What should a binder do with a lone lysine standing on a helical surface, its positive charge pointing outward? That is the most distinctive residue of this site, on a putative TetR family regulatory protein from Actinomycetes. Members of this family typically bind DNA and regulate transcription.

The target's sequence: MPRDSARTKQLLLEAAHAEFAEHGIAGARVDRIAAAAGCNKERIYGHFGNKEALFSAVLANAMLGLADTVKPGESSAADLVGRVFDYHRADPSLLRLLMFEALYYGDTLADSNVHRRDWYTQVKAALVERTGLPEQEIGRTLLTLVGLGAWPVAMPQLVRLFLGDTADPDATMAGLRDFLAAFADRAADLP

The binder is a nanobody, numbered sequentially along the chain. Its starting sequence: QVQLQESGGGLVQAGGSLRLSCAASGNIFTSFLLGWYRQAPGKEREFVAGIDRFGDIDYADSVKGRFTISRDNAKNTVYLQMNSLKPEDTAVYYCAVQKPSGPRPGDYKYYWGQGTQVTVSS

Predicted complex (target, then binder):
Amino acid sequence: MPRDSARTKQLLLEAAHAEFAEHGIAGARVDRIAAAAGCNKERIYGHFGNKEALFSAVLANAMLGLADTVKPGESSAADLVGRVFDYHRADPSLLRLLMFEALYYGDTLADSNVHRRDWYTQVKAALVERTGLPEQEIGRTLLTLVGLGAWPVAMPQLVRLFLGDTADPDATMAGLRDFLAAFADRAADLP
Amino acid sequence: QVQLQESGGGLVQAGGSLRLSCAASGNIFTSFLLGWYRQAPGKEREFVAGIDRFGDIDYADSVKGRFTISRDNAKNTVYLQMNSLKPEDTAVYYCAVQKPSGPRPGDYKYYWGQGTQVTVSS
Repeated sequence: MPRDSARTKQLLLEAAHAEFAEHGIAGARVDRIAAAAGCNKERIYGHFGNKEALFSAVLANAMLGLADTVKPGESSAADLVGRVFDYHRADPSLLRLLMFEALYYGDTLADSNVHRRDWYTQVKAALVERTGLPEQEIGRTLLTLVGLGAWPVAMPQLVRLFLGDTADPDATMAGLRDFLAAFADRAADLP
Repeated sequence: QVQLQESGGGLVQAGGSLRLSCAASGNIFTSFLLGWYRQAPGKEREFVAGIDRFGDIDYADSVKGRFTISRDNAKNTVYLQMNSLKPEDTAVYYCAVQKPSGPRPGDYKYYWGQGTQVTVSS
């Protein structure tokens, strides 16, 4: 069982996650995070430094679940797309964090994301070793497959506009999931 | 999911050193917490040392200054260097990994090794 200090950090990250997912980086307030976590702002700043560093820690922590669930290179392109789709549909808060990151930073990646970068590096290296394909091709393929699975959950208005309003939204999304998985297999069926 | 295998335990005289290793079959760099716990006969399992994904390290007061936790992500392995061992350190030592169990914040699951015996003689 974790010590009380580890549990306190977990509760802080949960509170921060909720605040950032709701309000973005610019709109998030550290005093609301402190209240929700049952601690004071000085403790938050002591652990993480500033609001932007806290956001980076929250995002890196949120990526752990996706990283552990999706496991690129251990499944077909269809399986990867399906798992990414299912992951985000179950709770879209990670997508919200990623979209807020993009809006806040534009094309800049914050330096405090070193642990996040390590995961991507290791995944690409493992797939290069397994497939023999160039690293750049692996990167393009992974980016595309992850995007394919995430996009309908990120853009529900586009889903409604292209597929129409439906009495059975769950069936519509399940059909779309299957379509995207099949599309991914055809696209990734390269030598 | 994750299977953990401890090694490096054994019998050592008081004042001696041992290095425990925990090899994982799954990816440990996606873990929130990597830790060592121990259980002496007739006692409850207790925290010894932990390292979180941000690099923050914590030790039980009884081992602080004597034990060092570390990790090697390339080898998928976590270590516990135990120096200045005392008879009170005699226990089965367990490796533990805390990982997310779903997309919701706060959903975590612990994976445990089978343990390795450390015996410190007077």

The lysine is the target's Lys9. In the starting model, two binder acids from CDR2, Asp52 and Asp56, form salt bridges with it. Around it, helices offer a greasy patch that includes Leu13, Ala57, Ala60 and Leu64. Acids lie towards one side, Asp68 and Asp91 among them, while His115 and Trp119 lie towards another. The binder's CDR2 and CDR3 cover much of this surface, and CDR1 adds Phe29, Thr30 and Phe32.

Everything that follows, shapes and effects alike, is calculated; no experiment has tested it. Each mutant is compared with the incumbent, the best design so far.

## T30I + P100Y

What happens if two contacts near the acidic side grow larger? In CDR1, Thr30 packs against the target's Ala67; in CDR3, Pro100 rests on Leu64 and Gly65. The mutant puts isoleucine at 30 and tyrosine at 100.

The predicted effect is negative, and the incumbent stays. The model doesn't settle on a reliable placement for either new side chain, so the contacts can't explain the result or divide the blame.

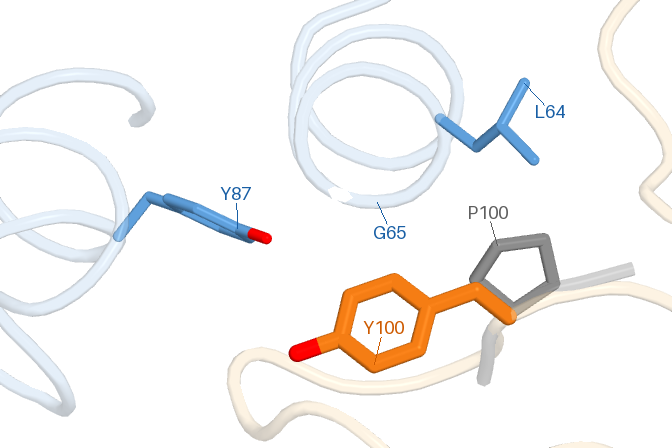
P100Y beside the target's Leu64, Gly65 and Tyr87, with the old side chain gray, the new one orange and the target's residues blue. These views use one predicted model apiece and draw its polar contacts as dashes; the text goes by what most predictions agree on, which may be fewer bonds.

## F32W

Can a bigger aromatic ring do more at the center of the site? Phe32, in CDR1, packs on the target's Gln10 and Leu13. The substitution makes it tryptophan.

It is predicted to be neutral, so phenylalanine remains. Trp32 keeps both contacts and adds Lys9, while the binder's Leu33 and Tyr110 pick up Pro2 and Met1. The extra contact brings no computed gain; perhaps phenylalanine already fills this spot well enough.

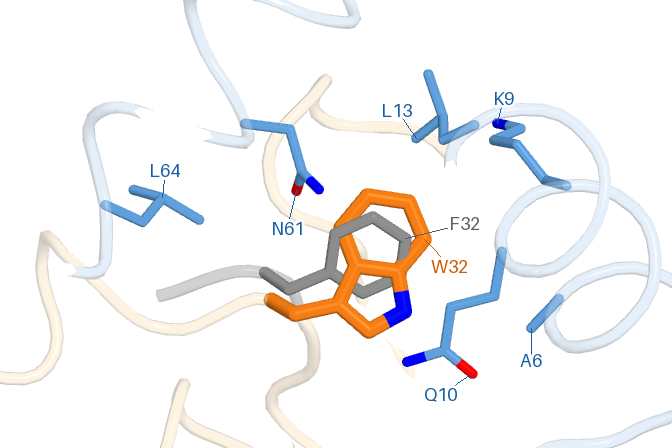
F32W among the target's Lys9, Gln10, Leu13 and Leu64.

## P105F

Would an aromatic ring find more to hold than a small proline? Pro105, in CDR3, touches only His17 on the target's first helix. Here it becomes phenylalanine.

Computed binding stays about level, and the incumbent is kept. Phe105 reaches Leu13, Glu14, His17, Asn61 and Ala62, but the neighboring Pro103 lets go of Asp91. That loss may offset part of the gain.

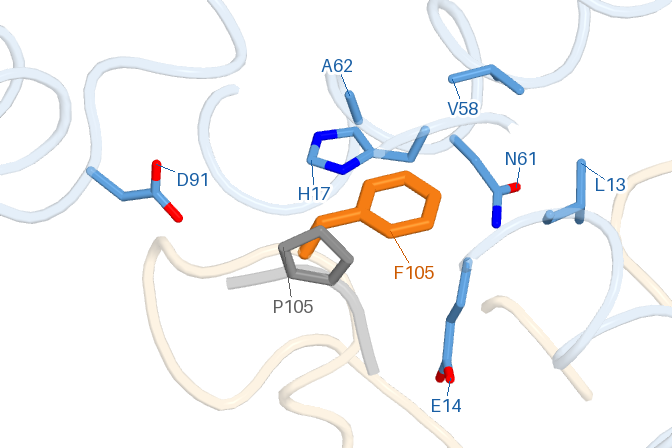
P105F near the target's Leu13, Glu14, His17 and Asn61.

## F29L + D58E

What if one side chain shrinks while another lengthens? In CDR1, Phe29 packs on the target's Trp119 and Gln122. In CDR2, Asp58 forms a salt bridge with Arg3, packs on it, and hydrogen-bonds to Ser5. The mutant carries leucine at 29 and glutamate at 58.

The modelled interface improves, and both substitutions are carried forward. Leu29 keeps both of its predecessor's contacts. Glu58 keeps the bond to Ser5 but loses Arg3. Elsewhere, the binder's Asn27 gains a hydrogen bond to Gln122 and Arg71 gains one to His115. These new bonds may help, but the pair can't show which substitution matters.

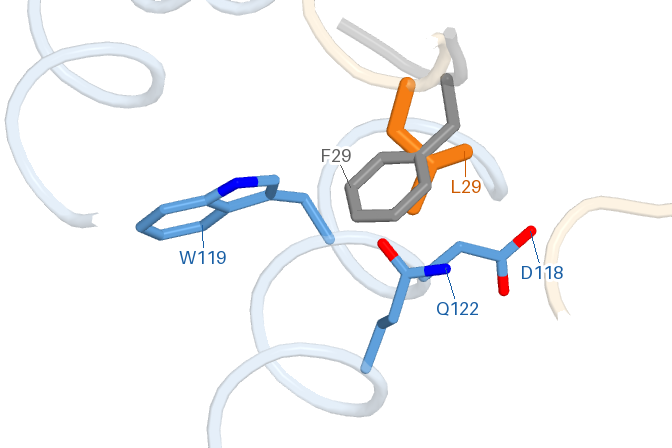
F29L against the target's Asp118, Trp119 and Gln122.

## F54P + P105A

How much does the site depend on the aromatic ring at the tip of CDR2? Phe54 packs on the target's Lys9, Leu13 and Ala57; Pro105 still touches His17. This mutant replaces the first with proline and the second with alanine.

It is predicted to diminish binding severely, and neither change is kept. No dependable position emerges for either residue. Losing a large aromatic side chain from a greasy patch is a plausible cause, but the two changes are not separated.

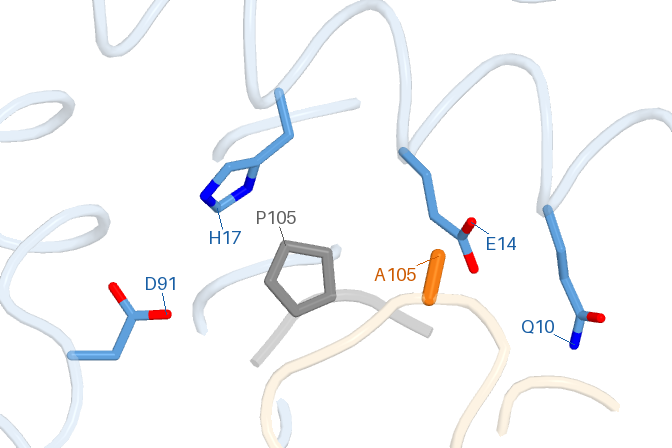
P105A laid onto the earlier design's pose, near the target's Gln10, Glu14, His17 and Asp91.

## P103Q

Can a polar side chain replace a compact, nonpolar one in CDR3? Pro103 packs on the target's Tyr87 and Asp91. Glutamine takes its place.

The modelled interface deteriorates, so proline stays. Gln103 still packs on Tyr87 and its side chain hydrogen-bonds to that residue's backbone, but contact with Asp91 goes. The new bond apparently doesn't repay the cost of putting a polar group here.

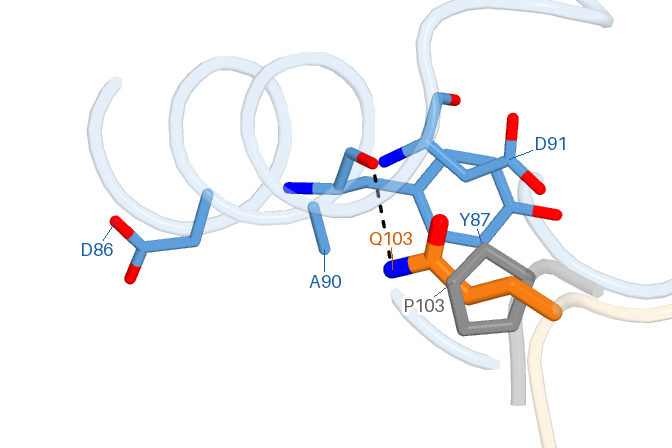
P103Q with the target's Asp86, Tyr87, Ala90 and Asp91.

## F32V

If a larger ring is one test of position 32, what does a small side chain do? In the incumbent, Phe32 packs on Gln10, Leu13 and Asn61. Valine removes the ring.

The substitution is predicted to be neutral, and phenylalanine stays. Val32 makes only marginal contact with Leu64. Meanwhile the binder's Arg53 gains hydrogen bonds to Gln10 and Asn61, and Tyr108 gains one to Gln10; Asn27, Arg71 and Gln98 each lose one. The rearrangement may compensate for the smaller side chain.

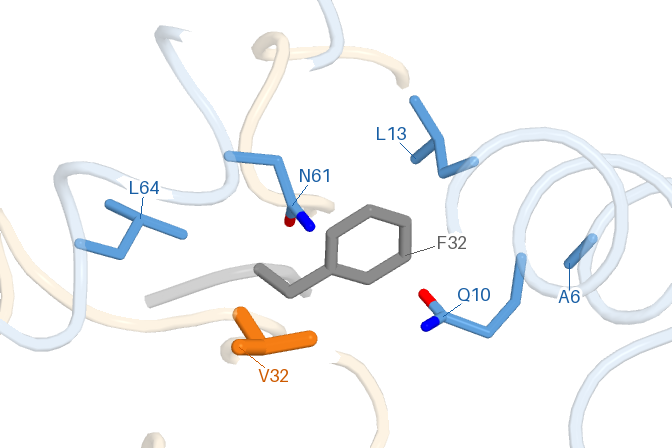
F32V near the target's Gln10, Leu13, Asn61 and Leu64.

## G55D + Q98N

Does a new acid in CDR2 help when an amide in CDR3 is shortened? Gly55 sits at the edge of His115, scarcely in contact, while Gln98 hydrogen-bonds to Gln10. They become aspartate and asparagine.

Computed binding goes up, and both changes join the incumbent. Yet the direct contacts hardly move: Asp55 is still only at the margin of His115, and Asn98 keeps the bond to Gln10. Phe32 gains Lys9 and Tyr37 loses Met1. Nothing here clearly explains the gain or assigns it to one substitution.

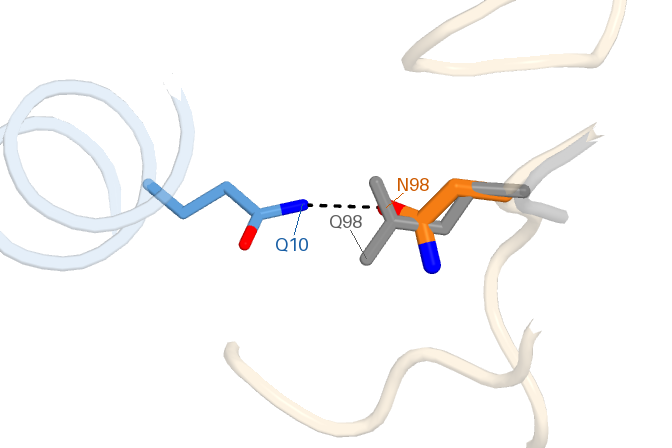
Q98N facing the target's Gln10.

## R53L

Should the residue facing Ala60 and Leu64 be charged or greasy? Arg53, in CDR2, packs on both. Its side chain hydrogen-bonds to the backbone of Ala60, and its own backbone bonds to His115. Leucine replaces it.

The predicted effect is strongly positive, and leucine is carried forward. Leu53 gives up both hydrogen bonds but packs on Ala60, Asn61 and Leu64. Around it, Leu29 and Arg71 now pack on His115, and Phe54 reaches Phe48. A nonpolar side chain probably suits this patch better than one with a charge to bury.

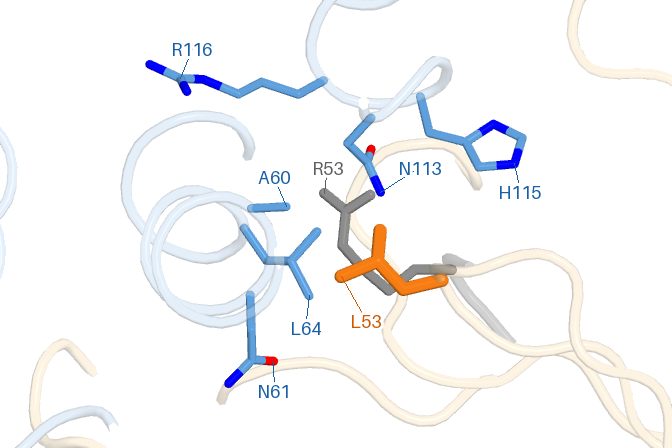
R53L over the target's Ala60, Asn61, Leu64 and His115.

## L33M + Y108H

Can two side chains near the middle be exchanged for relatives? Leu33, in CDR1, only grazes Asp4 and Ala6. Tyr108, in CDR3, packs on Gln10 and hydrogen-bonds to Asn61. The mutant has methionine and histidine instead.

The pair is predicted to be deleterious, and the incumbent holds. Met33 finds no lasting contact; His108 bonds to Gln10 but loses Asn61. Phe32 also releases Ala6, Asn61 and Leu64, despite small gains by Tyr37 and Pro105. The smaller ring at 108 may hold the site less well, though the test is shared.

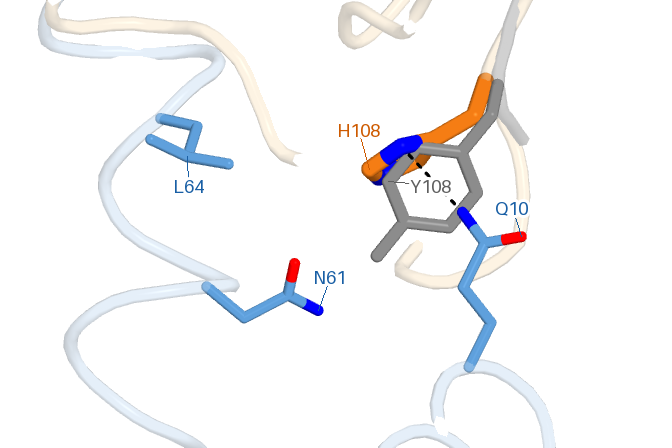
Y108H near the target's Gln10, Asn61 and Leu64.

## F32L + P103R

What if the central ring becomes leucine while an arginine arrives near Asp91? Phe32 now packs on Ala6, Lys9, Gln10, Leu13, Asn61 and Leu64, and Pro103 on Tyr87 and Asp91.

Computed binding goes down sharply, and both originals stay. Leu32 holds only Gln10. Arg103 packs on Ala90 and forms no salt bridge with Asp91, although Glu58 regains one with Arg3. Bringing a charge to position 103 without pairing it may be costly, but the losses at 32 are mixed in.

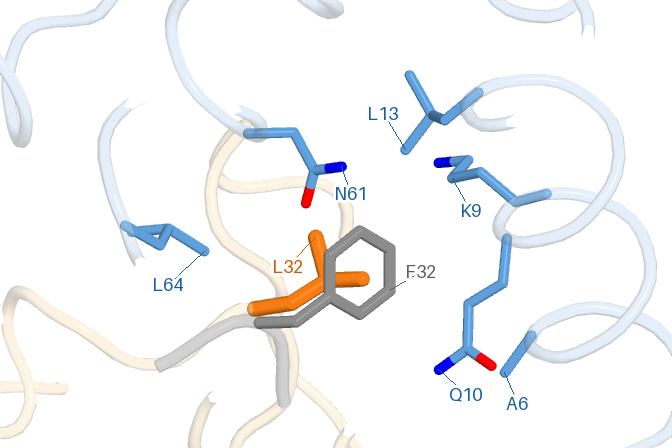
F32L among the target's Ala6, Lys9, Gln10, Leu13 and Leu64.

## D56N + P105K

Is one acid enough for Lys9? Asp56 shares that lysine with Asp52, while Pro105 packs on His17. Asparagine removes the charge at 56, and lysine adds one at 105.

The predicted effect is negative, so neither change is adopted. Asn56 merely grazes Lys9, and Lys105 makes only slight contact with Glu14 and Asp91. A neutral asparagine can't form a salt bridge, which may account for part of the loss; the change at 105 prevents a firmer verdict.

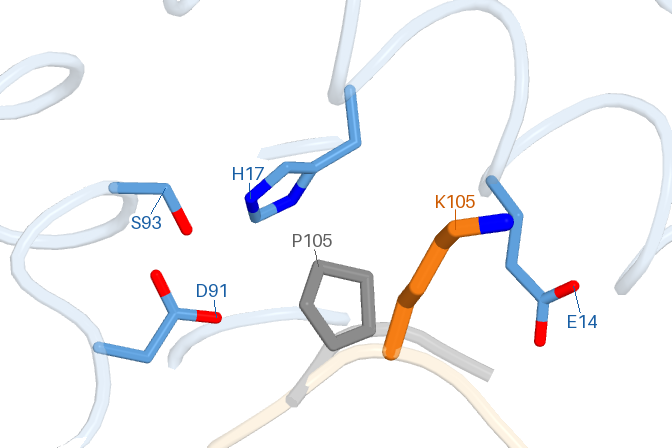
P105K near the target's Glu14, His17, Asp91 and Ser93.

## L53R + D55G

What if two CDR2 positions return to their starting residues? Leu53 packs on Ala60, Asn61 and Leu64; Asp55 now packs on His115 and hydrogen-bonds to it. The mutant restores arginine and glycine.

The modelled interface deteriorates badly, and the incumbent survives. Arg53 retains only Leu64, Gly55 only skims His115, and Leu29 loses His115 and Asp118. Restoring a charge over the greasy patch fits the loss, but the missing aspartate may contribute too.

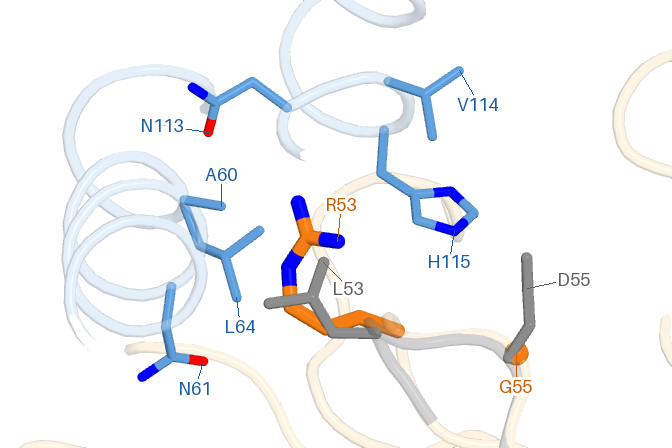
L53R and D55G near the target's Ala60, Leu64, Asn113 and His115.

## L53F

If grease suits position 53, is more of it better? Leu53 covers Ala60, Asn61 and Leu64. Phenylalanine offers a broader surface.

This mutant is predicted to diminish binding, and leucine stays. Phe53 keeps all three contacts and adds Asn113 and His115, while Glu58 gains a salt bridge with Arg3. But Phe32 loses Ala6, and Tyr37 loses Pro2 and its hydrogen bond to Asp4. The extra bulk may disturb the surrounding fit.

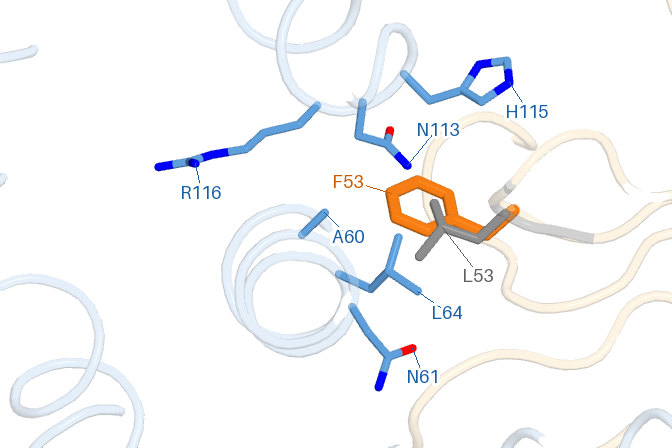
L53F against the target's Ala60, Leu64, Asn113 and His115.

## T30D + P100G

Can an acid work beside the target's Asp68? Thr30 packs on Ala67 and Asp68 and hydrogen-bonds to the latter. Pro100 packs on Leu64 and Gly65. Aspartate and glycine replace them.

Binding is predicted to fall steeply, and both are left behind. Asp30 keeps Ala67 but places like charge near Asp68; Gly100 loses its packing. The binder's Lys99 also loses its salt bridge with Asp68. Repulsion between acids is a likely contributor, though not an isolated one.

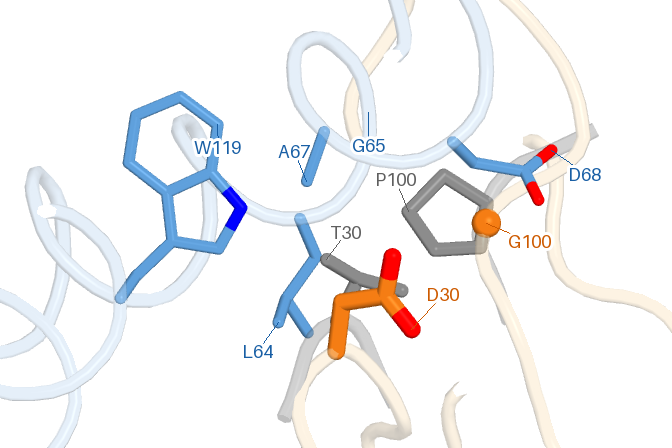
T30D and P100G near the target's Leu64, Gly65, Ala67 and Asp68.

## D52E

With the charge preserved, does length matter beside Lys9? Asp52 forms a salt bridge with that lysine. Glutamate carries the same charge on a longer side chain.

The substitution is predicted to be strongly deleterious, and aspartate remains. Glu52 keeps the salt bridge and even packs on Ala6. Phe54 and Glu58 gain contacts too, but Leu29 loses His115 and Asp118, and Phe32 loses Leu64. Since the charge is unchanged, the added length is the likelier problem.

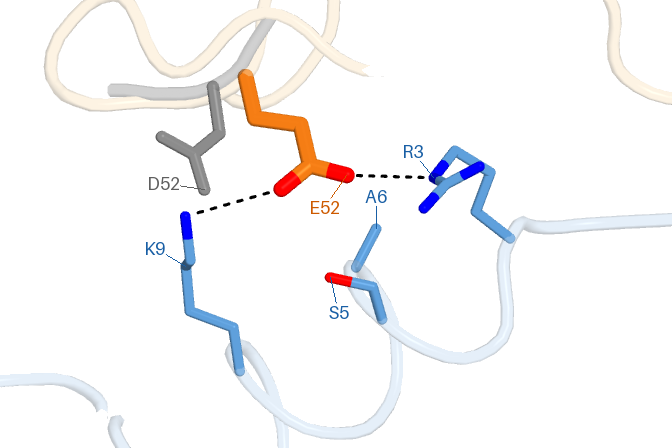
D52E near the target's Arg3, Ser5, Ala6 and Lys9.

## What this target wants from a binder

The overall best is the incumbent that took on R53L, which also carries F29L, D58E, G55D and Q98N. Its interface is modelled with confidence, and its computed binding is far better than the start's.

The final sequence: QVQLQESGGGLVQAGGSLRLSCAASGNILTSFLLGWYRQAPGKEREFVAGIDLFDDIEYADSVKGRFTISRDNAKNTVYLQMNSLKPEDTAVYYCAVNKPSGPRPGDYKYYWGQGTQVTVSS

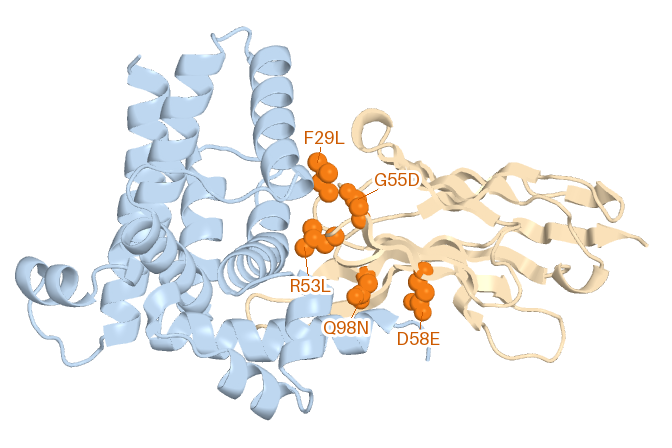
The whole final complex, with the target pale blue, the binder pale orange and the side chains that differ from the start shown as orange spheres.

The predictions favor a medium-sized, greasy side chain at binder position 53, over Ala60 and Leu64. Leucine beats both arginine and the bulkier phenylalanine there. Beside Lys9, they favor a short acid at 52. Acid at 56 also looks useful, though its loss was tested only alongside another change.

Position 103 favors compact, nonpolar proline over glutamine; arginine fared badly there too, but in company. Near Asp68, threonine at 30 and lysine at 99 make sensible partners, and a further acid is best avoided. Keeping Phe54, Pro100 and Tyr108 is prudent, since every mutant altering them is predicted to be worse, always with a second change present.

Other positions look more forgiving. Tryptophan and valine at 32 are each predicted to be neutral, while leucine appeared only in a losing pair. At 105, phenylalanine is neutral; alanine and lysine lost only in pairs. The gains with Leu29 and Glu58, and with Asp55 and Asn98, belong to their pairs, so none of these four is proven helpful alone. Above all, a new contact is no guarantee of a better interface: it has to come without disturbing the neighbors.